Substitutions in a nanobody designed against 27-O-demethylrifamycin SV methyltransferase

Target, the methyltransferase from Chlamydiota (possibly one domain of it): MNSNSENHGLSLISNQEENIYSVGMSTGGIAEIRMARALPNRHILATNIELEGANFAQHQIEQASLSDRIKVKIEDIAKPLPYADESFDFVYARLVLHYLPKPDLQNALQELHRILKSTGRIFVIVRSAACLEAQEGYYNPKNGMTTYTSKNGDTYNRYFHSEDSICDFLKSVGFYIKHIKTYDEQLCIDFQRTKPSNNIDNLIEVYASKSLEKNL

Starting nanobody: QVQLVESGGGLVQAGGSLRLSCAASGFTVSKHSMRWYRQAPGKEREWVAAIYKHGGSTYYADSVKGRFTISRDNAKNTVYLQMNSLKPEDTAVYYCNVVMAIRWGEGEEYWGQGTQVTVSA

This is the structural model for those sequences.
Amino acid sequence: MNSNSENHGLSLISNQEENIYSVGMSTGGIAEIRMARALPNRHILATNIELEGANFAQHQIEQASLSDRIKVKIEDIAKPLPYADESFDFVYARLVLHYLPKPDLQNALQELHRILKSTGRIFVIVRSAACLEAQEGYYNPKNGMTTYTSKNGDTYNRYFHSEDSICDFLKSVGFYIKHIKTYDEQLCIDFQRTKPSNNIDNLIEVYASKSLEKNL
Amino acid sequence: QVQLVESGGGLVQAGGSLRLSCAASGFTVSKHSMRWYRQAPGKEREWVAAIYKHGGSTYYADSVKGRFTISRDNAKNTVYLQMNSLKPEDTAVYYCNVVMAIRWGEGEEYWGQGTQVTVSA
Repeated sequence: MNSNSENHGLSLISNQEENIYSVGMSTGGIAEIRMARALPNRHILATNIELEGANFAQHQIEQASLSDRIKVKIEDIAKPLPYADESFDFVYARLVLHYLPKPDLQNALQELHRILKSTGRIFVIVRSAACLEAQEGYYNPKNGMTTYTSKNGDTYNRYFHSEDSICDFLKSVGFYIKHIKTYDEQLCIDFQRTKPSNNIDNLIEVYASKSLEKNL
Repeated sequence: QVQLVESGGGLVQAGGSLRLSCAASGFTVSKHSMRWYRQAPGKEREWVAAIYKHGGSTYYADSVKGRFTISRDNAKNTVYLQMNSLKPEDTAVYYCNVVMAIRWGEGEEYWGQGTQVTVSA
């Protein structure tokens, strides 16, 4: 089952953008495999904070014969990244930044801005404050996080953004907003994308550039 | 042999000022983005300020914006952090940092030893 927000993000990656940093890599490496297949010389550095998810995605990439063009790493983007300035053409950050409290999000965005080329672009999807969990959870104004406990007792912790909040974060480290959209999407709950969620998520999509574009 | 050496830390009263220096060797500071980080006891290291190689654009964490200024002196191959209106929450070890390319998608991080800043109430 393909995601509309994923399809939107992939459509924004042009044939000029060969070197991609994919933050919090997609379930099973689906988006990253699609990125690599769209352009033969494209290289993706894909990160995951969880070892089991990273190992599963690595296996899928090997089965697709794309190990030479997709590199998987365990990496915490809230910490300094081991990449030189201006190493990447595009940052793909779908459904990942809302896990970061305010100081960590600021650290991460500064690093994502640094590692992008001057012509580089970033695509962001985060969950909005219109999500039901944001209204039912406990909000901590010091770090921006909302804690929500499900009926099964599982605890979730997310930064539910407004359009203004995520745009202010991006602008604060030097990004220029190209568009912002808020819309509903039904997400999947499994790595194979075969089990749609019973909930509709309200998502904020942001597309931004590192440089102010004029007469290119 | 890339080397970064911080200096200029110390004890200062709240509201005071300090200027930190990061003397660099083995590379040219104007050709790389240079950054300051800090780490308070029991906390994660956090970004403070950056100065970019092209155009020398500067960026700051919200907690220090308007109080701290990053700059560089290319003749001395040195990066500075001017810290004004210091607060007790600015107490930390301050580090400068650069990342240099090895190859695409791979860089090597260099850190200084750090310099302690202590702000008394």

Residues are numbered sequentially along each chain, without an antibody numbering scheme. Nothing was measured in a laboratory: structures and outcomes alike were computed predictions.

The site combined a target loop running from Pro80 to Phe88, a helical face bearing Gln110, Glu111 and Arg114, and the strand residues Asn19 and His43. The starting nanobody met the loop's acidic pair, Asp85 and Glu86, with its Ser33 and His54, and the helix with its Arg35, Trp47 and Tyr52. From CDR3, its Trp104 lay against target Asn19, His43 and Phe88. Each step below altered the incumbent, the best design up to that point, and was compared with it. Substituted residues always belong to the nanobody.

Step 1. Val99→Arg replaced a CDR3 residue that packed against target Tyr83 and Arg114. Predicted affinity fell, and the starting design remained the incumbent. The variant could not be placed reliably on the target, so its contacts were unknown. A long, positive side chain probably fitted poorly in a space occupied by a compact valine, especially beside the like charge of target Arg114.

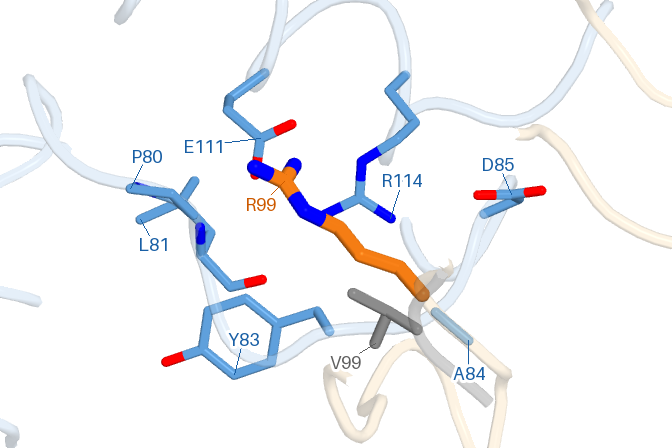
Val99→Arg near target Tyr83, Glu111 and Arg114, with the old side chain in gray, the new one in orange and the target's residues in blue. Each close-up shows one of several predicted models, with close polar atoms joined by dashes; the text counts only contacts that most of the models share.

Step 2. Ser33→Val in CDR1 was paired with Lys53→Phe in CDR2. The serine had hydrogen-bonded to target Asp85 through both side chain and backbone, while the lysine only grazed target Asp85 and Glu86. Together they were predicted to destabilize the complex, and neither was kept. No dependable binding geometry emerged. Both put nonpolar groups beside carboxylates, which prefer hydrogen-bond donors or positive charge, so either could have been responsible.

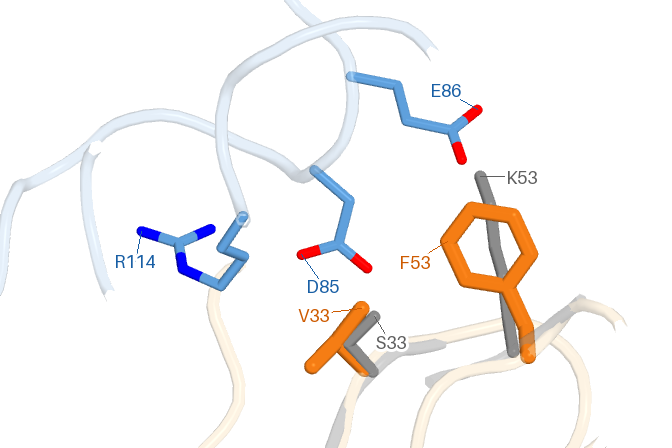
Ser33→Val and Lys53→Phe, shown with target Asp85, Glu86 and Arg114.

Step 3. Ser33→His came with Tyr59→Asn, altering the partner of target Asp85 and a CDR2 ring that rested on target His113, Val173 and Gly174. The pair lowered predicted affinity and was dropped. The variant's position on the target was uncertain. Histidine may have been too bulky to reproduce serine's hydrogen bond, or asparagine too short to cover the tyrosine's surface, but the effects could not be separated.

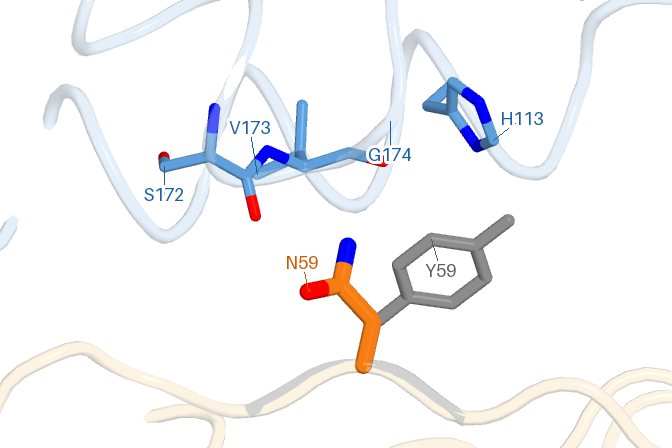
Tyr59→Asn beside target His113, Val173 and Gly174.

Step 4. Tyr59→Trp, made alone, enlarged the ring that lay on target His113, Val173 and Gly174. Predicted affinity was essentially unchanged, and the incumbent stayed. The tryptophan packed on target Val173. Elsewhere, the nanobody's Ser33 gained contact with target Arg114 and its Lys53 formed a salt bridge to target Glu86, while its Trp47 and Tyr52 lost hydrogen bonds to the target. The gains and losses apparently balanced.

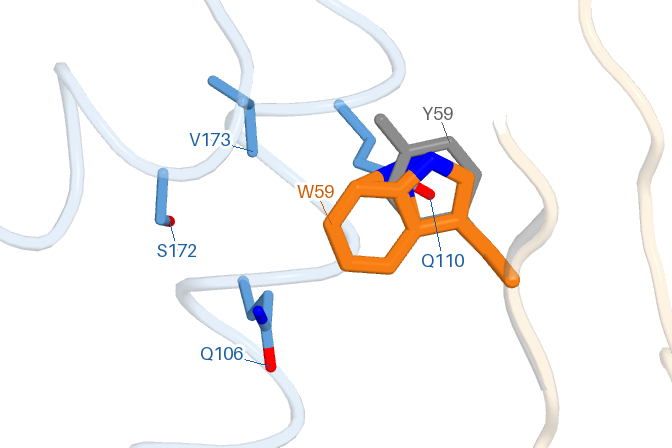
Tyr59→Trp with target Gln106, Gln110, Ser172 and Val173.

Step 5. Gly107→Ser added a side chain in CDR3, where glycine had made a backbone-to-backbone hydrogen bond with target Pro82. Predicted affinity rose, and this variant became the incumbent. The serine packed on target Tyr83 and hydrogen-bonded to the backbone of target Ala84, and the nanobody shifted on the site. Its Lys53 gained a salt bridge to target Glu86, and its Trp47 left target Asn107 and Gln110 for Pro80. A small hydroxyl suits exposed loop backbone and may have anchored CDR3, although the wider rearrangement could also have contributed.

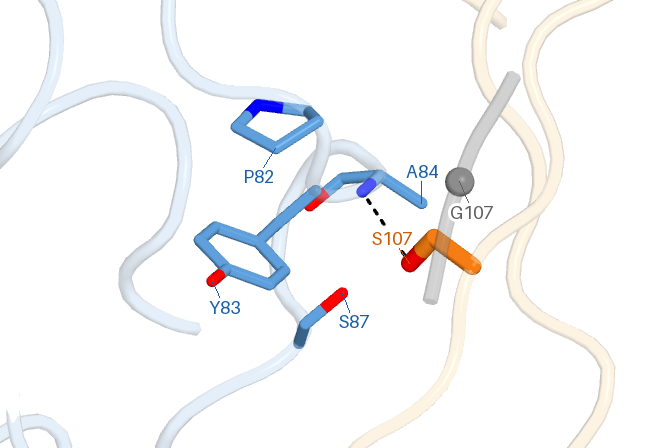
Gly107→Ser against target Pro82, Tyr83, Ala84 and Ser87.

Step 6. Met100→Tyr changed a CDR3 residue that only brushed target Ala84. The substitution was predicted to destabilize the complex severely and was discarded. It yielded no trustworthy pose, and so slight an original contact did not explain the loss. Possibly the flexible methionine helped CDR3 fold in a way that a rigid ring could not.

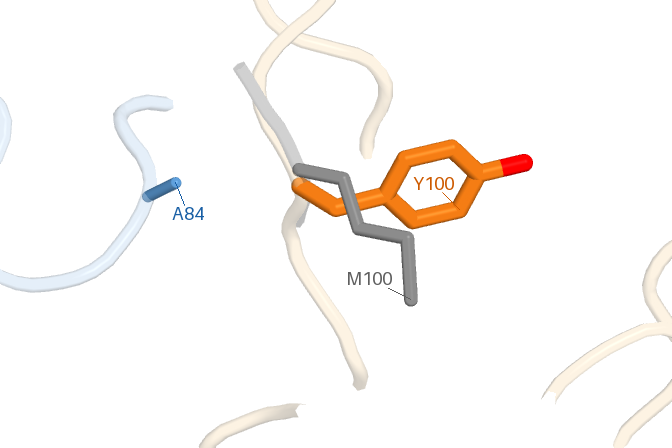
Met100→Tyr near target Ala84.

Step 7. Tyr59→Phe removed the hydroxyl from a residue that, in the shifted pose, packed on target Gln110 and hydrogen-bonded to it. Predicted affinity fell sharply, so the tyrosine stayed. The variant had no well-defined placement. Since the two residues differ only by that hydroxyl, the polar contact with the glutamine's amide probably mattered. Tryptophan had been tolerated in step 4, but it retains a hydrogen-bond donor and was tried before the pose shifted.

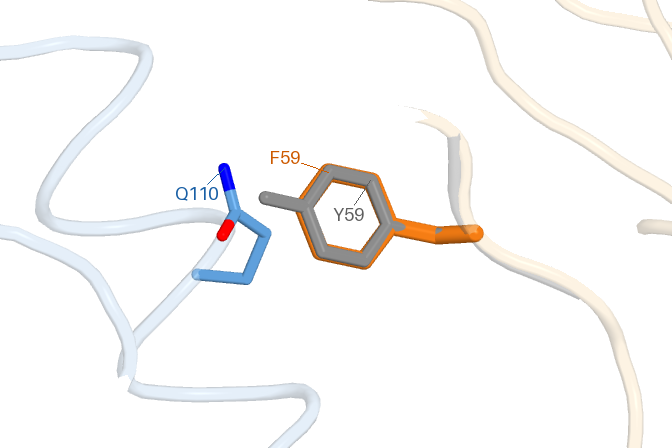
Tyr59→Phe next to target Gln110.

Step 8. Ser107→Ile exchanged the serine that touched target Tyr83 and bonded to the backbone of target Ala84 for a branched hydrocarbon. A large drop in predicted affinity followed, and the incumbent was unchanged. No reliable complex was modelled. Isoleucine has no side-chain donor for that backbone, and its bulk may also have pushed CDR3 away from the target loop.

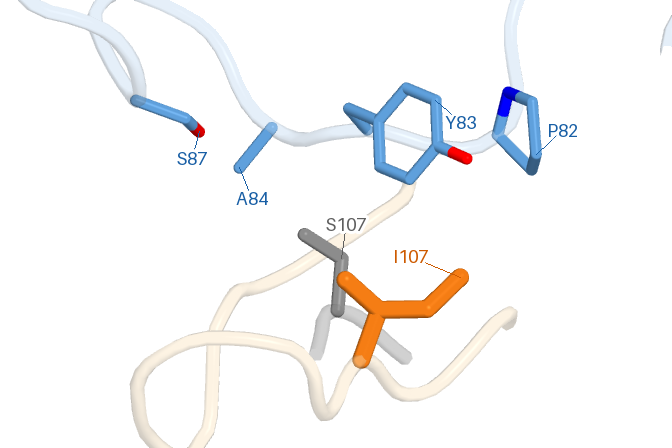
Ser107→Ile alongside target Pro82, Tyr83 and Ala84.

Step 9. Tyr52→His put a smaller ring in CDR2, where the tyrosine packed on target Arg114. This was predicted to destabilize the complex and was not carried forward. The histidine still packed on the same arginine, so the contacts offered no clear explanation. A larger, more electron-rich ring may simply be the better partner for a positive guanidinium group.

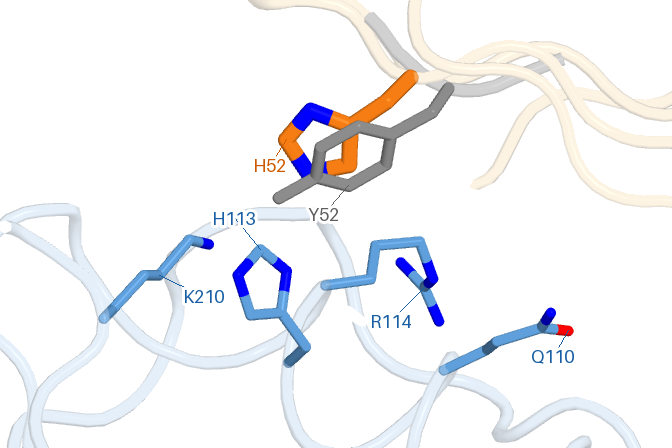
Tyr52→His with target Gln110, His113 and Arg114.

Step 10. Tyr59→Phe was combined with Gly105→Ser in CDR3. The tyrosine had packed on and bonded to target Gln110, and the glycine lay at the fringe of target Leu45, Lys71 and Lys73. Predicted affinity fell steeply, and both were set aside. The binding geometry was unresolved. Because Tyr59→Phe had caused a large loss by itself, this step showed only that serine at 105 did not rescue it.

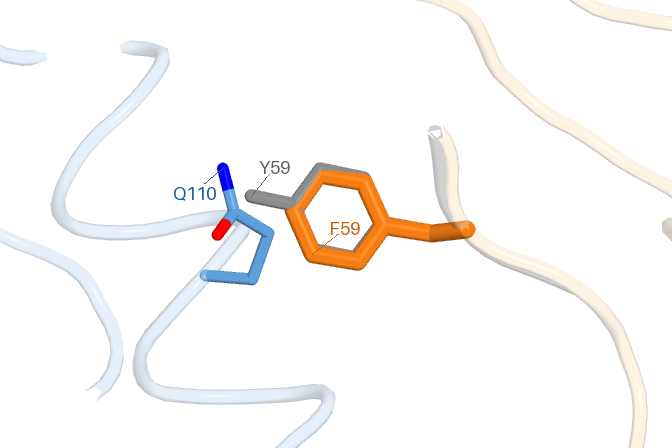
Tyr59→Phe, shown with target Gln110.

Step 11. Arg35→Tyr in CDR1 was made together with Val99→Ala. The arginine had formed a salt bridge with target Glu111 and a hydrogen bond to the backbone of target Leu81, while sitting close to the positive target Arg114. The valine had packed on target Tyr83 and Ala84. The pair was predicted to stabilize the complex greatly, and both substitutions entered the incumbent. The new tyrosine packed on target Pro80 and hydrogen-bonded to target Glu111 and Arg114, and the alanine kept contact with target Tyr83. A neutral hydroxyl can both donate and accept, so it plausibly served the oppositely charged pair without repelling either. Alanine may have made room for the ring, but neither substitution was tried alone.

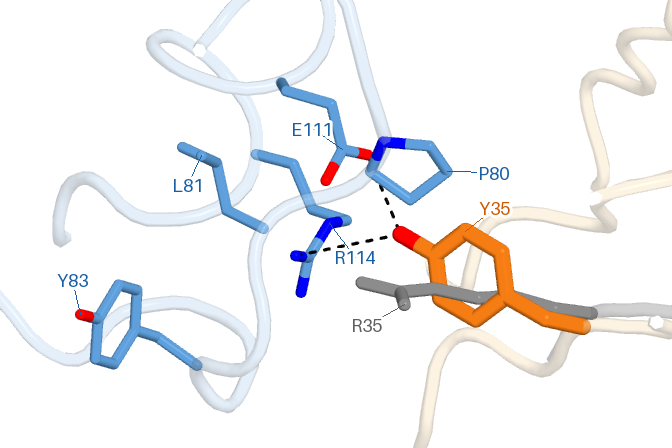
Arg35→Tyr among target Pro80, Leu81, Tyr83, Glu111 and Arg114.

Step 12. Tyr52→Asp replaced a ring that by then packed on target Gln110 and Arg114 and hydrogen-bonded to target Glu111. Predicted affinity dropped a long way, and the tyrosine was retained. The aspartate made no persistent contact with the target. An acid might seem a natural partner for target Arg114, but this one was probably too short and may have been repelled by target Glu111. As with histidine, the loss suggested a need for a large aromatic face.

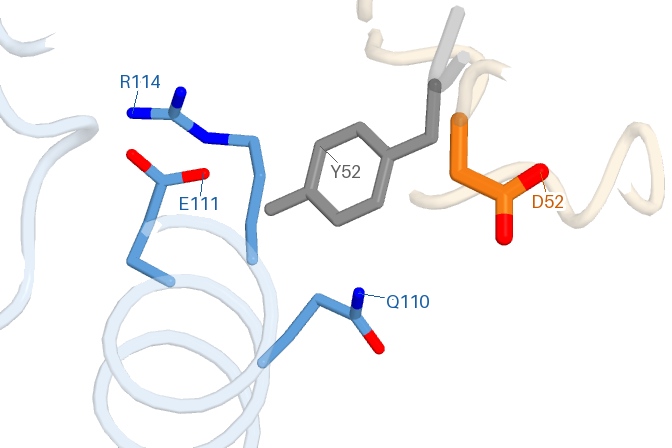
Tyr52→Asp facing target Gln110, Glu111 and Arg114.

Step 13. Ser107→Tyr kept a hydroxyl but mounted it on a ring, at the position that met target Tyr83 and the backbone of target Ala84. The complex was predicted to be strongly destabilized, and the incumbent stood. The variant could not be positioned with confidence. Its hydroxyl presumably lay too far out to replace serine's, and, like isoleucine, the side chain probably crowded the target loop.

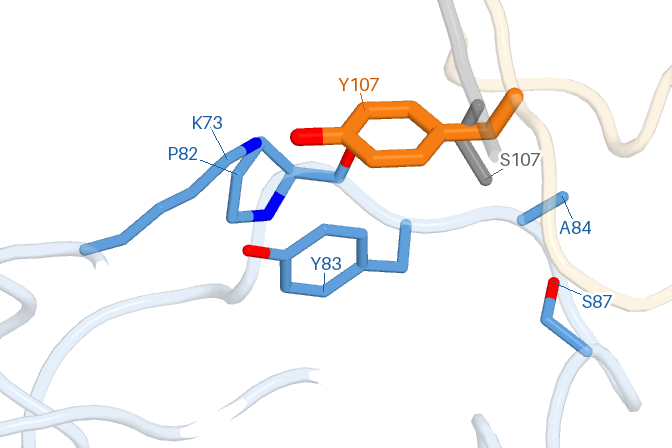
Ser107→Tyr near target Lys73, Pro82, Tyr83 and Ala84.

Step 14. Gly105→Phe was paired with Ser107→Gly. The glycine at 105 had only skimmed target Asn19, Ser87 and Phe88, whereas the serine held target Tyr83 and the backbone of target Ala84. Predicted affinity fell heavily, and the pair was not kept. The phenylalanine packed on target His43, Ile44, Leu45, Lys71 and Phe88, but the glycine at 107 had no lasting target contact. Losing the serine's anchor was a plausible cause, though this step alone could not apportion the loss.

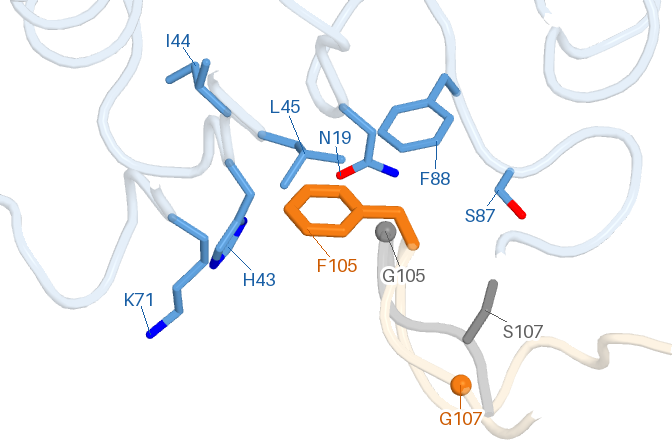
Gly105→Phe and Ser107→Gly with target His43, Ile44, Leu45, Lys71 and Phe88.

Step 15. Tyr35→Arg restored the original CDR1 residue, and Ser107→Thr added a methyl group in CDR3. The tyrosine had engaged target Pro80, Glu111 and Arg114, and the serine target Tyr83 and Ala84. This combination was predicted to destabilize the complex greatly, leaving the incumbent in place. No credible pose was obtained. Arginine may have revived the repulsion with target Arg114, and threonine's branch may have been awkward against the loop, but neither effect was isolated.

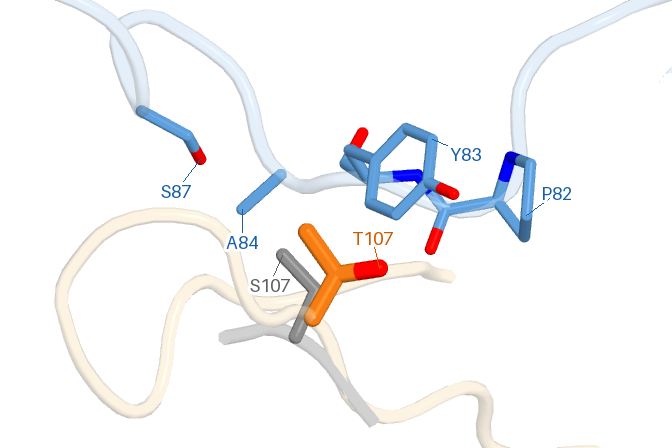
Ser107→Thr beside target Pro82, Tyr83, Ala84 and Ser87.

Step 16. Glu109→Pro altered a residue near the end of CDR3 that packed on target Pro82. Predicted affinity fell, and the glutamate stayed. The proline did not hold a contact with the target, and the nanobody's His54 lost its hydrogen bond to target Glu86. Proline restricts the backbone, so it may have reshaped CDR3 and disturbed the fit further away.

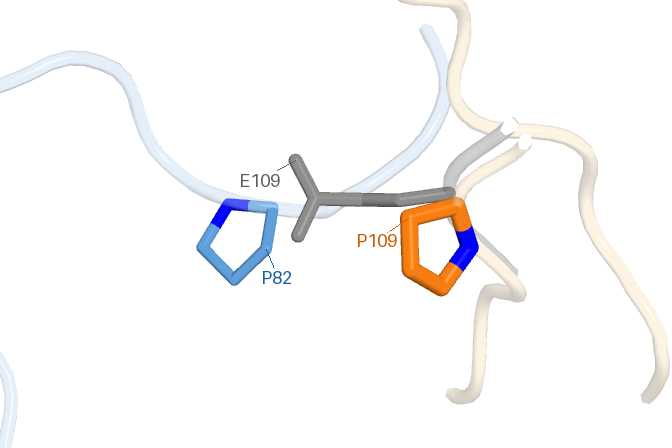
Glu109→Pro next to target Pro82.

Step 17. Gly105→Phe was made by itself, at the position that lightly touched target Asn19, Ser87 and Phe88. It was predicted to stabilize the complex and was adopted into the incumbent. The ring packed on target His43, Ile44, Leu45, Lys71 and Phe88, and the nanobody's neighboring Trp104 gained a backbone hydrogen bond to target Asn19. Covering this largely nonpolar patch was the likely benefit. The variant differed from that of step 14 only in keeping Ser107, which traced the earlier loss to Ser107→Gly.

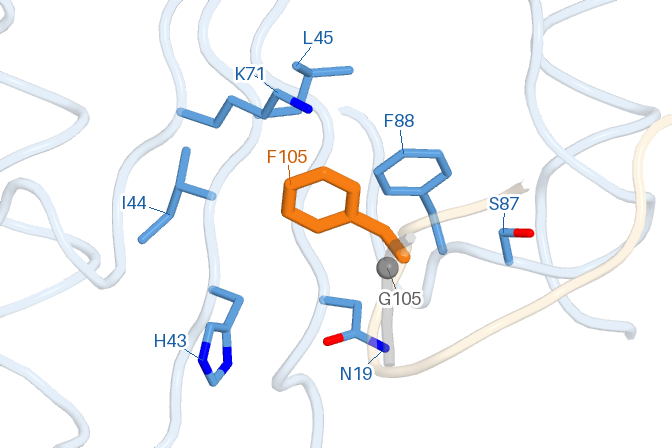
Gly105→Phe against target Asn19, His43, Ile44, Leu45, Lys71 and Phe88.

Step 18. Phe105→Leu put an aliphatic side chain in place of the ring lying on target His43, Ile44, Leu45, Lys71 and Phe88. Predicted affinity fell markedly, and the phenylalanine was kept. The variant had no dependable pose. Nonpolar character alone seemed insufficient, and a flat ring may have fitted where a branched chain could not. Since glycine had been workable here, leucine may have actively disturbed the fit.

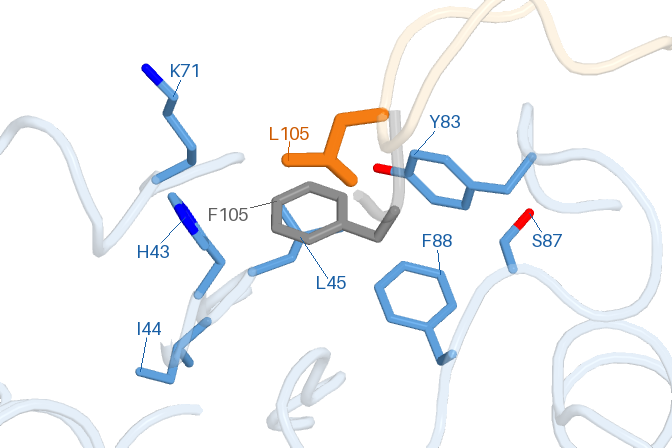
Phe105→Leu with target His43, Ile44, Leu45, Lys71 and Phe88.

The best design overall was the incumbent from step 17, carrying Arg35→Tyr, Val99→Ala, Gly105→Phe and Gly107→Ser. Its interface was modelled with confidence, and its predicted affinity was far above that of the starting nanobody.

Final nanobody: QVQLVESGGGLVQAGGSLRLSCAASGFTVSKHSMYWYRQAPGKEREWVAAIYKHGGSTYYADSVKGRFTISRDNAKNTVYLQMNSLKPEDTAVYYCNVAMAIRWFESEEYWGQGTQVTVSA

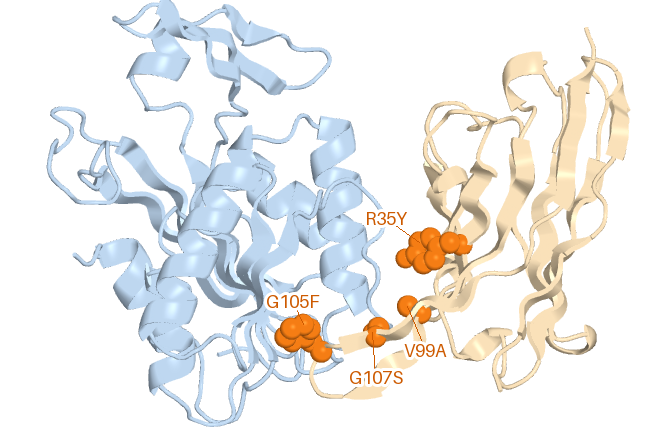
The whole final complex, with the target in pale blue, the nanobody in pale orange and the side chains that differ from the start as orange spheres.

On the target's helical face, the predictions favored aromatic side chains with a polar tip: nanobody Tyr35 bridging target Glu111 and Arg114, Tyr52 lying on target Gln110 and Arg114, and Tyr59 against target Gln110. Tyr35 was favored together with a small Ala99 against target Tyr83, and their shares of the gain remained unknown. Along the target loop, they favored serine at nanobody position 107, small enough to fit and able to bond to the backbone of target Ala84. The acidic target Asp85 and Glu86 were met by the nanobody's Ser33, Lys53 and His54, polar or positive residues that were never varied singly. On the target patch around His43, Leu45 and Phe88, the predictions favored a flat, nonpolar phenylalanine at nanobody position 105, beside Trp104.

In the nanobody, the predictions argued against arginine at 99 near target Arg114, a smaller or acidic residue at 52, and removal of the hydroxyl at 59. They also disfavored bulk at 107 or a return to glycine there, leucine at 105, and tyrosine at 100 or proline at 109, both of which may have disturbed the shape of CDR3.